# Interface mutations in a minibinder against a DUF1508 protein

The binder covered a β-sheet surface, a mixture of hydrophobic and small polar side chains, on a DUF1508 domain-containing protein from Pseudomonadota. The 78-residue minibinder laid two helices across this sheet and paired a short strand with its edge. All structures and changes in binding came from computation, not experiment.

Target sequence: MSFIGKTEERKITTKGNTYKIFITQQTGGYWVATVLYSKVGTITAQNEVASTREDAYCKAATFALNKIDENATIEPL

Starting binder: SSVLSPEERRALEELTEEFKRLLREILKEELPGLSDTVIDSIVDVIAEGRKQFILAAAERLPHGDLDMSQQFVVTYHN

Co-folded model of the target and the binder:
């Protein structure tokens, strides 16, 4: 395998807001996670990177949950 | 430096096109009042930013430095 390109999609819903997280493995064994958050008139995209799939996901999910509810829990992958 | 190989560059372009397709469908679903032109503009900005973030991460990987993140905020009008 020379390059891993498949994108995983996850949805997080809390307090009536929905976030989408895209997780892709890159060459070299690192992972990029992108979370989308929408409000009226804006779209926020946060890009995170980590050495594991779980860490990249958790960084992106934590960003999204901190925008709405710092006490929300992150579902495991 | 850690410039991507030709194979890696092609894969990144394919990933970016896949991401744009997925993002476009999500935005049409979540924001059905937006015109195709506005949706395409949002998709292009976010996808280009993500591509550049991936390139930046690739440059830092040989140094073991993945302490990075990047936020884009896109303001739009229908």
């Amino acid at each position: 395998m020379s390059f891993i390109g498949k994108t995983e999609e996850r949805k997080i819903t809390t307090k009536g807001n929905t976030y989408k997280i895209f997780i892709t493995q890159q060459t070299g064994g690192y992972w990029v996670a992108t979370v989308l958050y929408s409000k009226v008139g804006t779209i926020t995209a946060q890009n995170e990177v980590a050495s594991t799939r779980e860490d990249a996901y958790c960084k992106a999910a934590t960003f999204a949950l901190n925008k709405i509810d710092e006490n929300a829990t992150i579902e495991p992958l | 430096s850690s410039v991507l190989s030709p194979e890696e560059r092609r894969a990144l372009e394919e990933l970016t096109e896949e991401f744009k397709r997925l993002l476009r469908e999500i935005l049409k679903e979540e924001l059905p009042g937006l015109s195709d032109t506005v949706i395409d503009s949002i998709v292009d900005v976010i996808a280009e930013g993500r591509k550049q973030f991936i390139l930046a991460a690739a440059e830092r990987l040989p140094h073991g430095d993945l302490d990075m993140s990047q936020q884009f905020v896109v303001t739009y009008h229908n």

Each step mutated the parent, the best binder so far, and was compared with it. Mutations were carried forward only where stated.

## L23R + L66F

L23, in the first helix, rested on target L36, and loop residue L66 on target A50 and S51. Predicted affinity was severely compromised. The variant could not be placed reliably, leaving no contacts to interpret, although burying a charge against leucine would plausibly be costly.

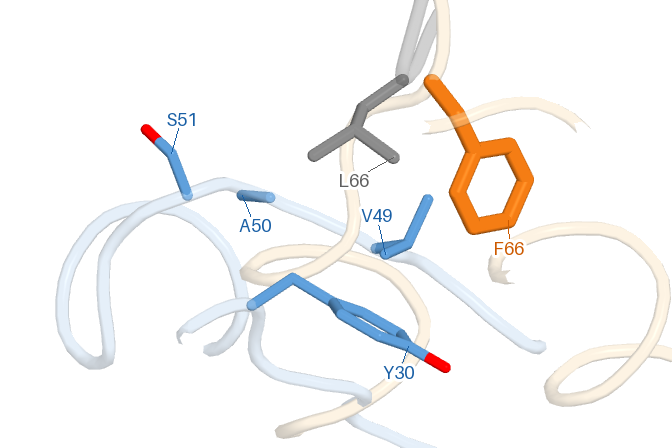
L66F overlaid on the parent's pose near target Y30, V49, A50 and S51, with the old side chain gray, the new orange and target residues blue. The close-ups each come from a single predicted structure, whose polar contacts are dashed; some don't hold up in repeat predictions, and the text doesn't count them.

## E8K + L31F

E8, in the first helix, touched target T27, and loop residue L31 met target I43. Following the mutations, the modelled complex was about equally stable. Both contacts persisted and F31 also reached target S38, suggesting tolerance of charge reversal and added bulk, respectively.

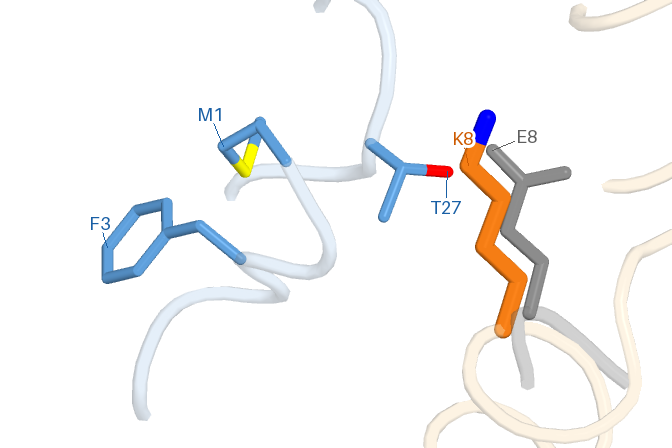
E8K beside target M1, F3 and T27.

## M68L + Q71E

Loop residue M68 contacted target V49, while strand residue Q71 lay against target T44 and F63 and hydrogen-bonded to Q46. The predicted association seemed to hold. L68 kept its contact, and E71 exchanged the hydrogen bond for a salt bridge with target K67, possibly an even trade.

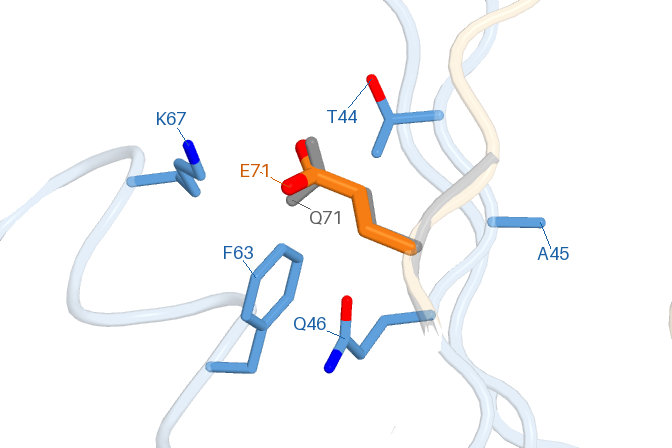
Q71E with target T44, Q46, F63 and K67.

## F53L + L61E

In the second helix, F53 covered target V32, N47, E48 and V49, and L61 met target Y30. Computed affinity was essentially unaltered. L53 retained only target N47 and V49, and E61 grazed Y30. New bonds, including a salt bridge from binder D67 to target K59, may have compensated.

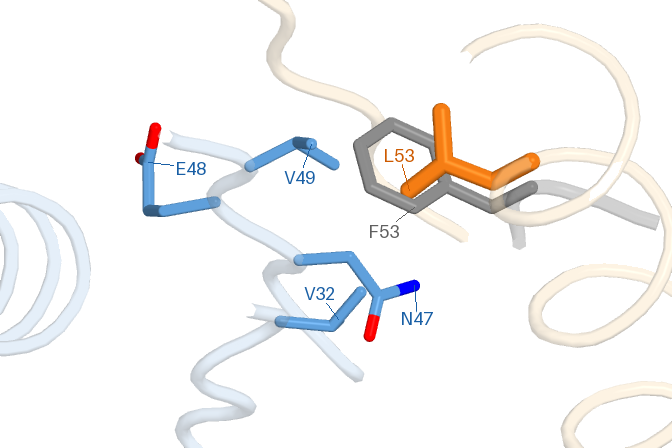
F53L against target V32, N47, E48 and V49.

## M68L + V73H

M68 touched target V49, whereas strand residue V73 scarcely reached target T42, I43 and T44. The complex was predicted to be about as stable as before. L68 again preserved its contact, and H73 hydrogen-bonded to target T44, perhaps only repaying the cost of displacing water.

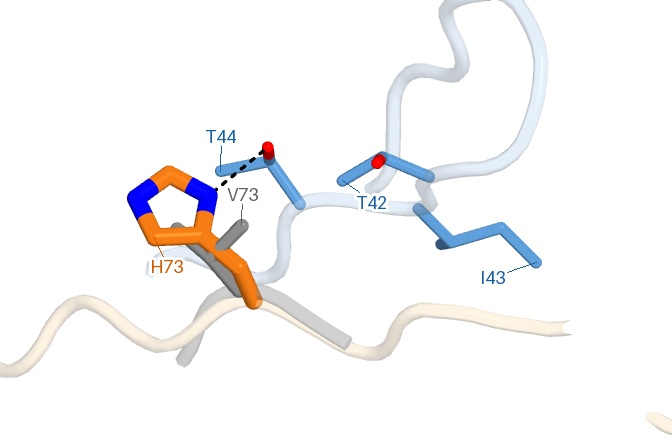
V73H alongside target T42, I43 and T44.

## I26H + L61A

I26, in the first helix, lay against target K20 and F22, and L61 against target Y30. The modelled association seemed to improve greatly, and this variant became the parent. H26 kept only target K20, A61 still touched Y30, and binder L27 gained target I43. These modest shifts did not explain so large a gain.

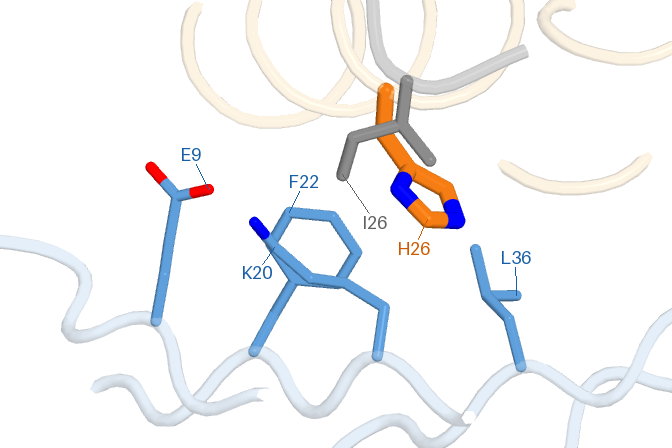
I26H among target E9, K20, F22 and L36.

## L15S + L23V

In the first helix, L15 contacted target T24, and L23 target L36. Predicted affinity improved, and both mutations were carried forward. S15 and binder A11 now met target I4, while V23 spanned target F22 and L36. Smaller side chains may have let the helix settle against the target's N-terminal loop, despite lost packing around target I43.

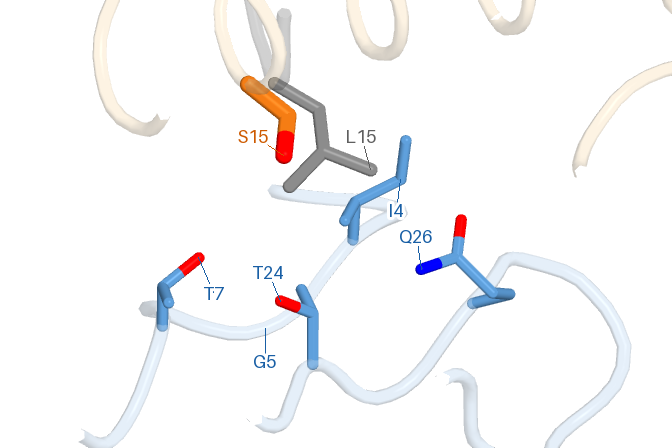
L15S near target I4, T7 and T24.

## I42V + F72L

I42, in the second helix, grazed target I43, while strand residue F72 met target A45 through packing and a backbone hydrogen bond. The computed stability of the complex stayed about level. Both replacements reproduced these contacts, suggesting that the larger side chains were dispensable.

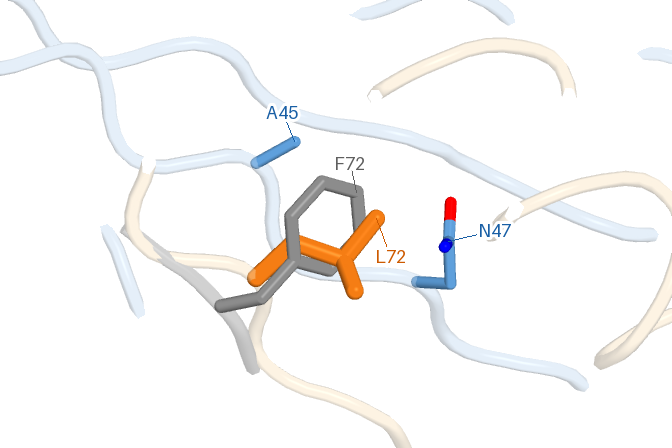
F72L beside target A45 and N47.

## A58V + F72V

A58, in the second helix, made a backbone hydrogen bond to target Y30, and F72 paired with target A45. The predicted association seemed to improve, giving a new parent. V58 hardly reached Y30, V72 kept only its backbone bond, and binder H26 gained target Y19 and L36. Valine's preference for β-strands may have steadied the edge pairing, although its contribution was not isolated.

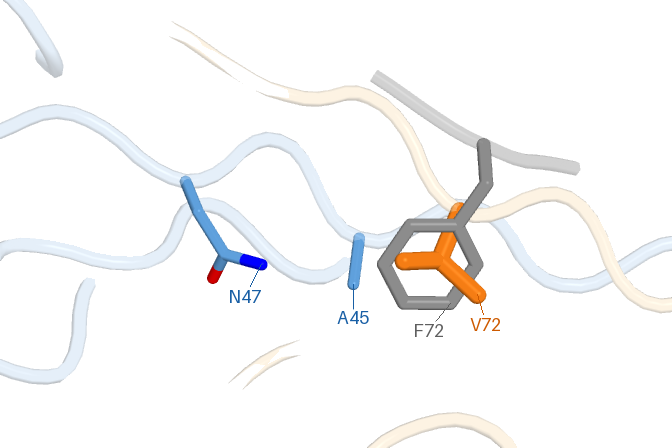
F72V beside target A45 and N47.

## L22F + L66I

L22, in the first helix, touched target T7 and F22; L66 lay along target V49, A50 and S51, with a backbone hydrogen bond to K59. Expected affinity was compromised. The new phenylalanine added target E9, but I66 lost S51 and K59. Either the larger ring or isoleucine's branching near the backbone may have fitted poorly.

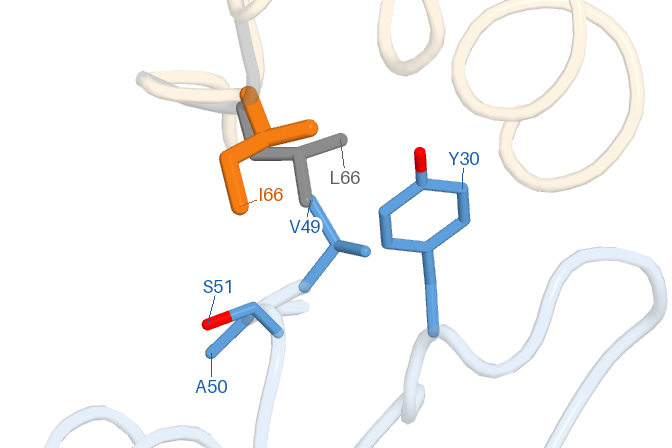
L66I near target Y30, V49, A50 and S51.

## F19R + F53M

F19, in the first helix, rested on target F22 and T34, and F53 on target V32 and N47 through V49. Following the mutations, the modelled complex was less stable. R19 hydrogen-bonded to target T24 and T34, while M53 lost target E48. Since an earlier variant had tolerated F53L, a charge beside the target's aromatic F22 was the likelier cause.

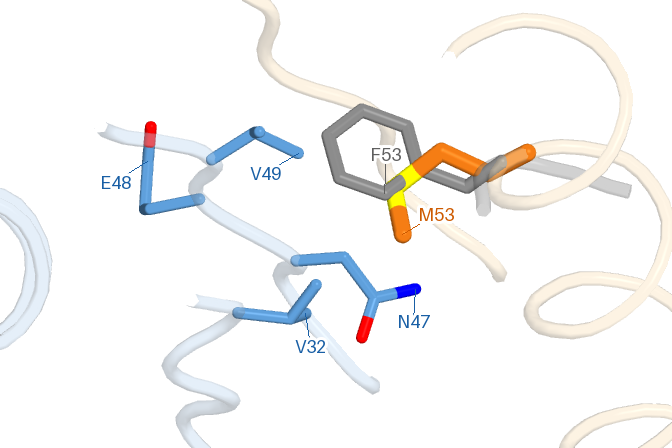
F53M against target V32, N47, E48 and V49.

## L22F + Q70Y

L22 contacted target T7 and F22, while strand residue Q70 hydrogen-bonded to target N47 through both backbone and side chain. The computed association seemed to deteriorate. Y70 bonded only through its backbone, the phenylalanine again reached target E9, and binder V23 lost target F22. This second setback involving L22F suggested crowding, without proving it.

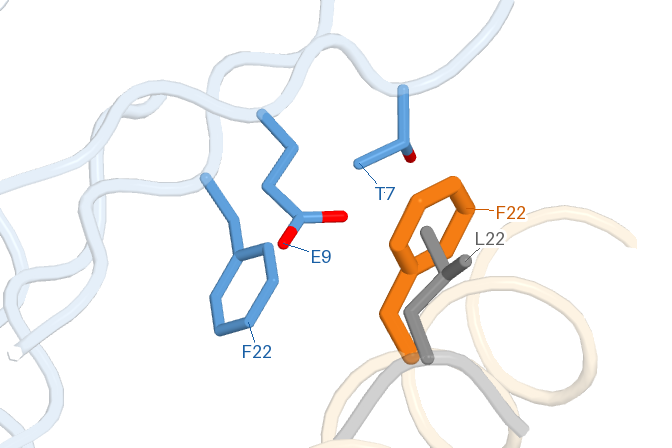
Binder L22F with target T7, E9 and F22.

## E8L + S15L

E8 touched target S2 and T27, and S15 touched target I4. Affinity was predicted to be compromised. L8 kept only T27, and the restored L15 returned from I4 to target T24, consistent with a small residue here favoring contact with the target's N-terminal loop.

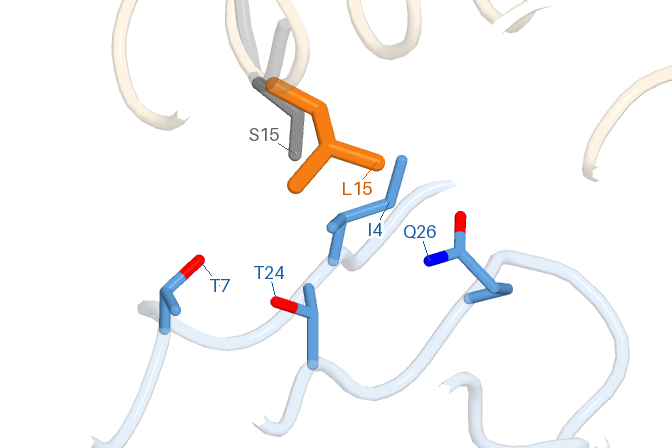
S15L near target I4, T7, T24 and Q26.

## F19Y + R50P

F19 lay on target F22 and T34, while R50, in the second helix, hydrogen-bonded to target T24 and touched N47. The resulting complex was predicted to be far less stable. Y19 kept its packing and added a hydrogen bond to T34, but P50 lost T24 and scarcely reached N47. Proline, which lacks a backbone amide hydrogen, probably also disturbed the helix.

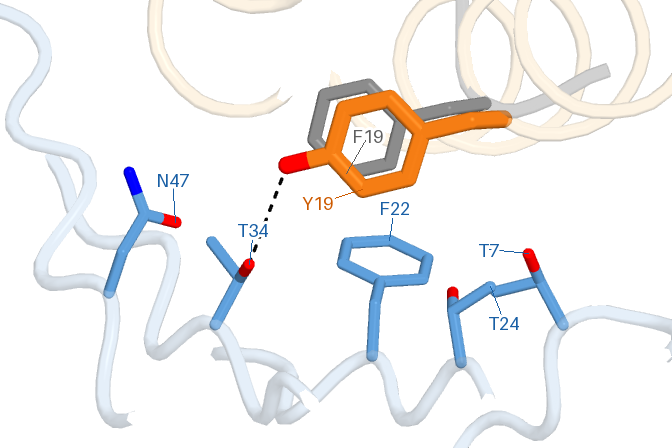
F19Y among target F22, T24 and T34.

## H26M + R50N

H26 contacted target Y19, K20 and L36, and R50 spanned target T24 and N47. With these mutations, the modelled association seemed to weaken. M26 added target F22, whereas N50 hydrogen-bonded to target T34 instead. Asparagine may have lacked the necessary reach, though losing histidine could also have mattered.

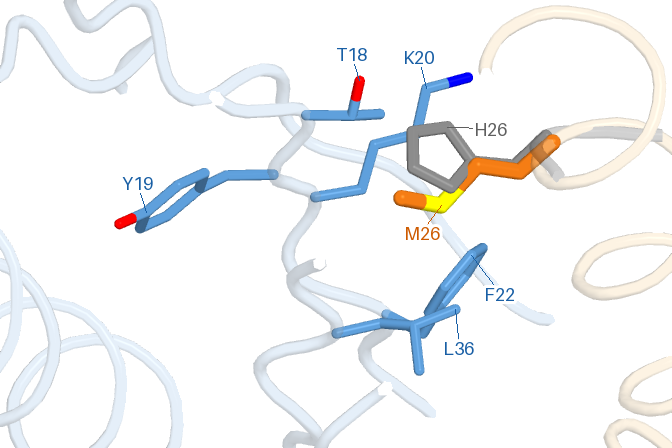
H26M with target Y19, K20, F22 and L36.

## E18H + R50S

E18, in the first helix, hydrogen-bonded to the backbone and side chain of target T7, and R50 to target T24. Computed affinity was compromised. H18 touched target K6 but lost the bond to T7's side chain, and S50 only grazed target N47. The loss of polar anchors on both helices was a plausible cause.

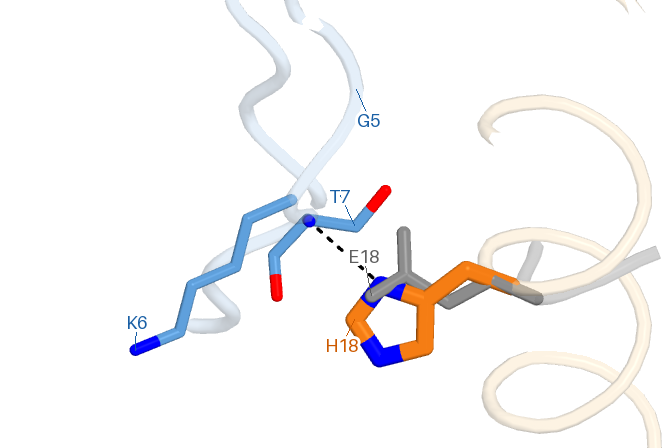
E18H beside target G5, K6 and T7.

## L15S + L23V + I26H + A58V + L61A + F72V

The best design emerged from the ninth step and carried these six mutations. It ranked far above the starting binder, with a confidently predicted interface.

Final binder: SSVLSPEERRALEESTEEFKRLVREHLKEELPGLSDTVIDSIVDVIAEGRKQFILAAVERAPHGDLDMSQQVVVTYHN

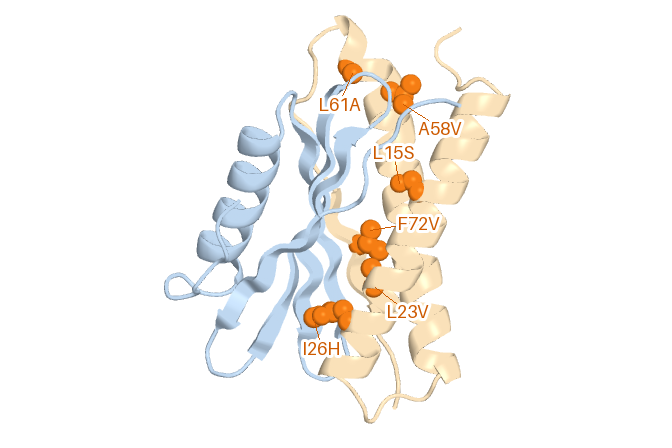
The final complex, with the target pale blue, the binder pale orange and side chains differing from the start as orange spheres.

Because mutations came in pairs, preferences at individual positions remained inferences. The predictions favored a hydrophobic center, with binder F19, L22 and V23 around target F22 and L36, flanked by hydrogen bonds from E18 to target T7 and from the long R50 to target T24. Binder positions 70, 72, 74 and 76 paired with the sheet's edge through their backbones, while F53 and L66 covered the region around target V49.

The favored binder combined small residues at 15 and 61, histidine at 26 and valines at 58 and 72. The predictions argued against arginine at 19 or 23, phenylalanine at 22, replacing L66, and shortening R50, especially to proline. An extra contact or hydrogen bond did not reliably improve predicted binding.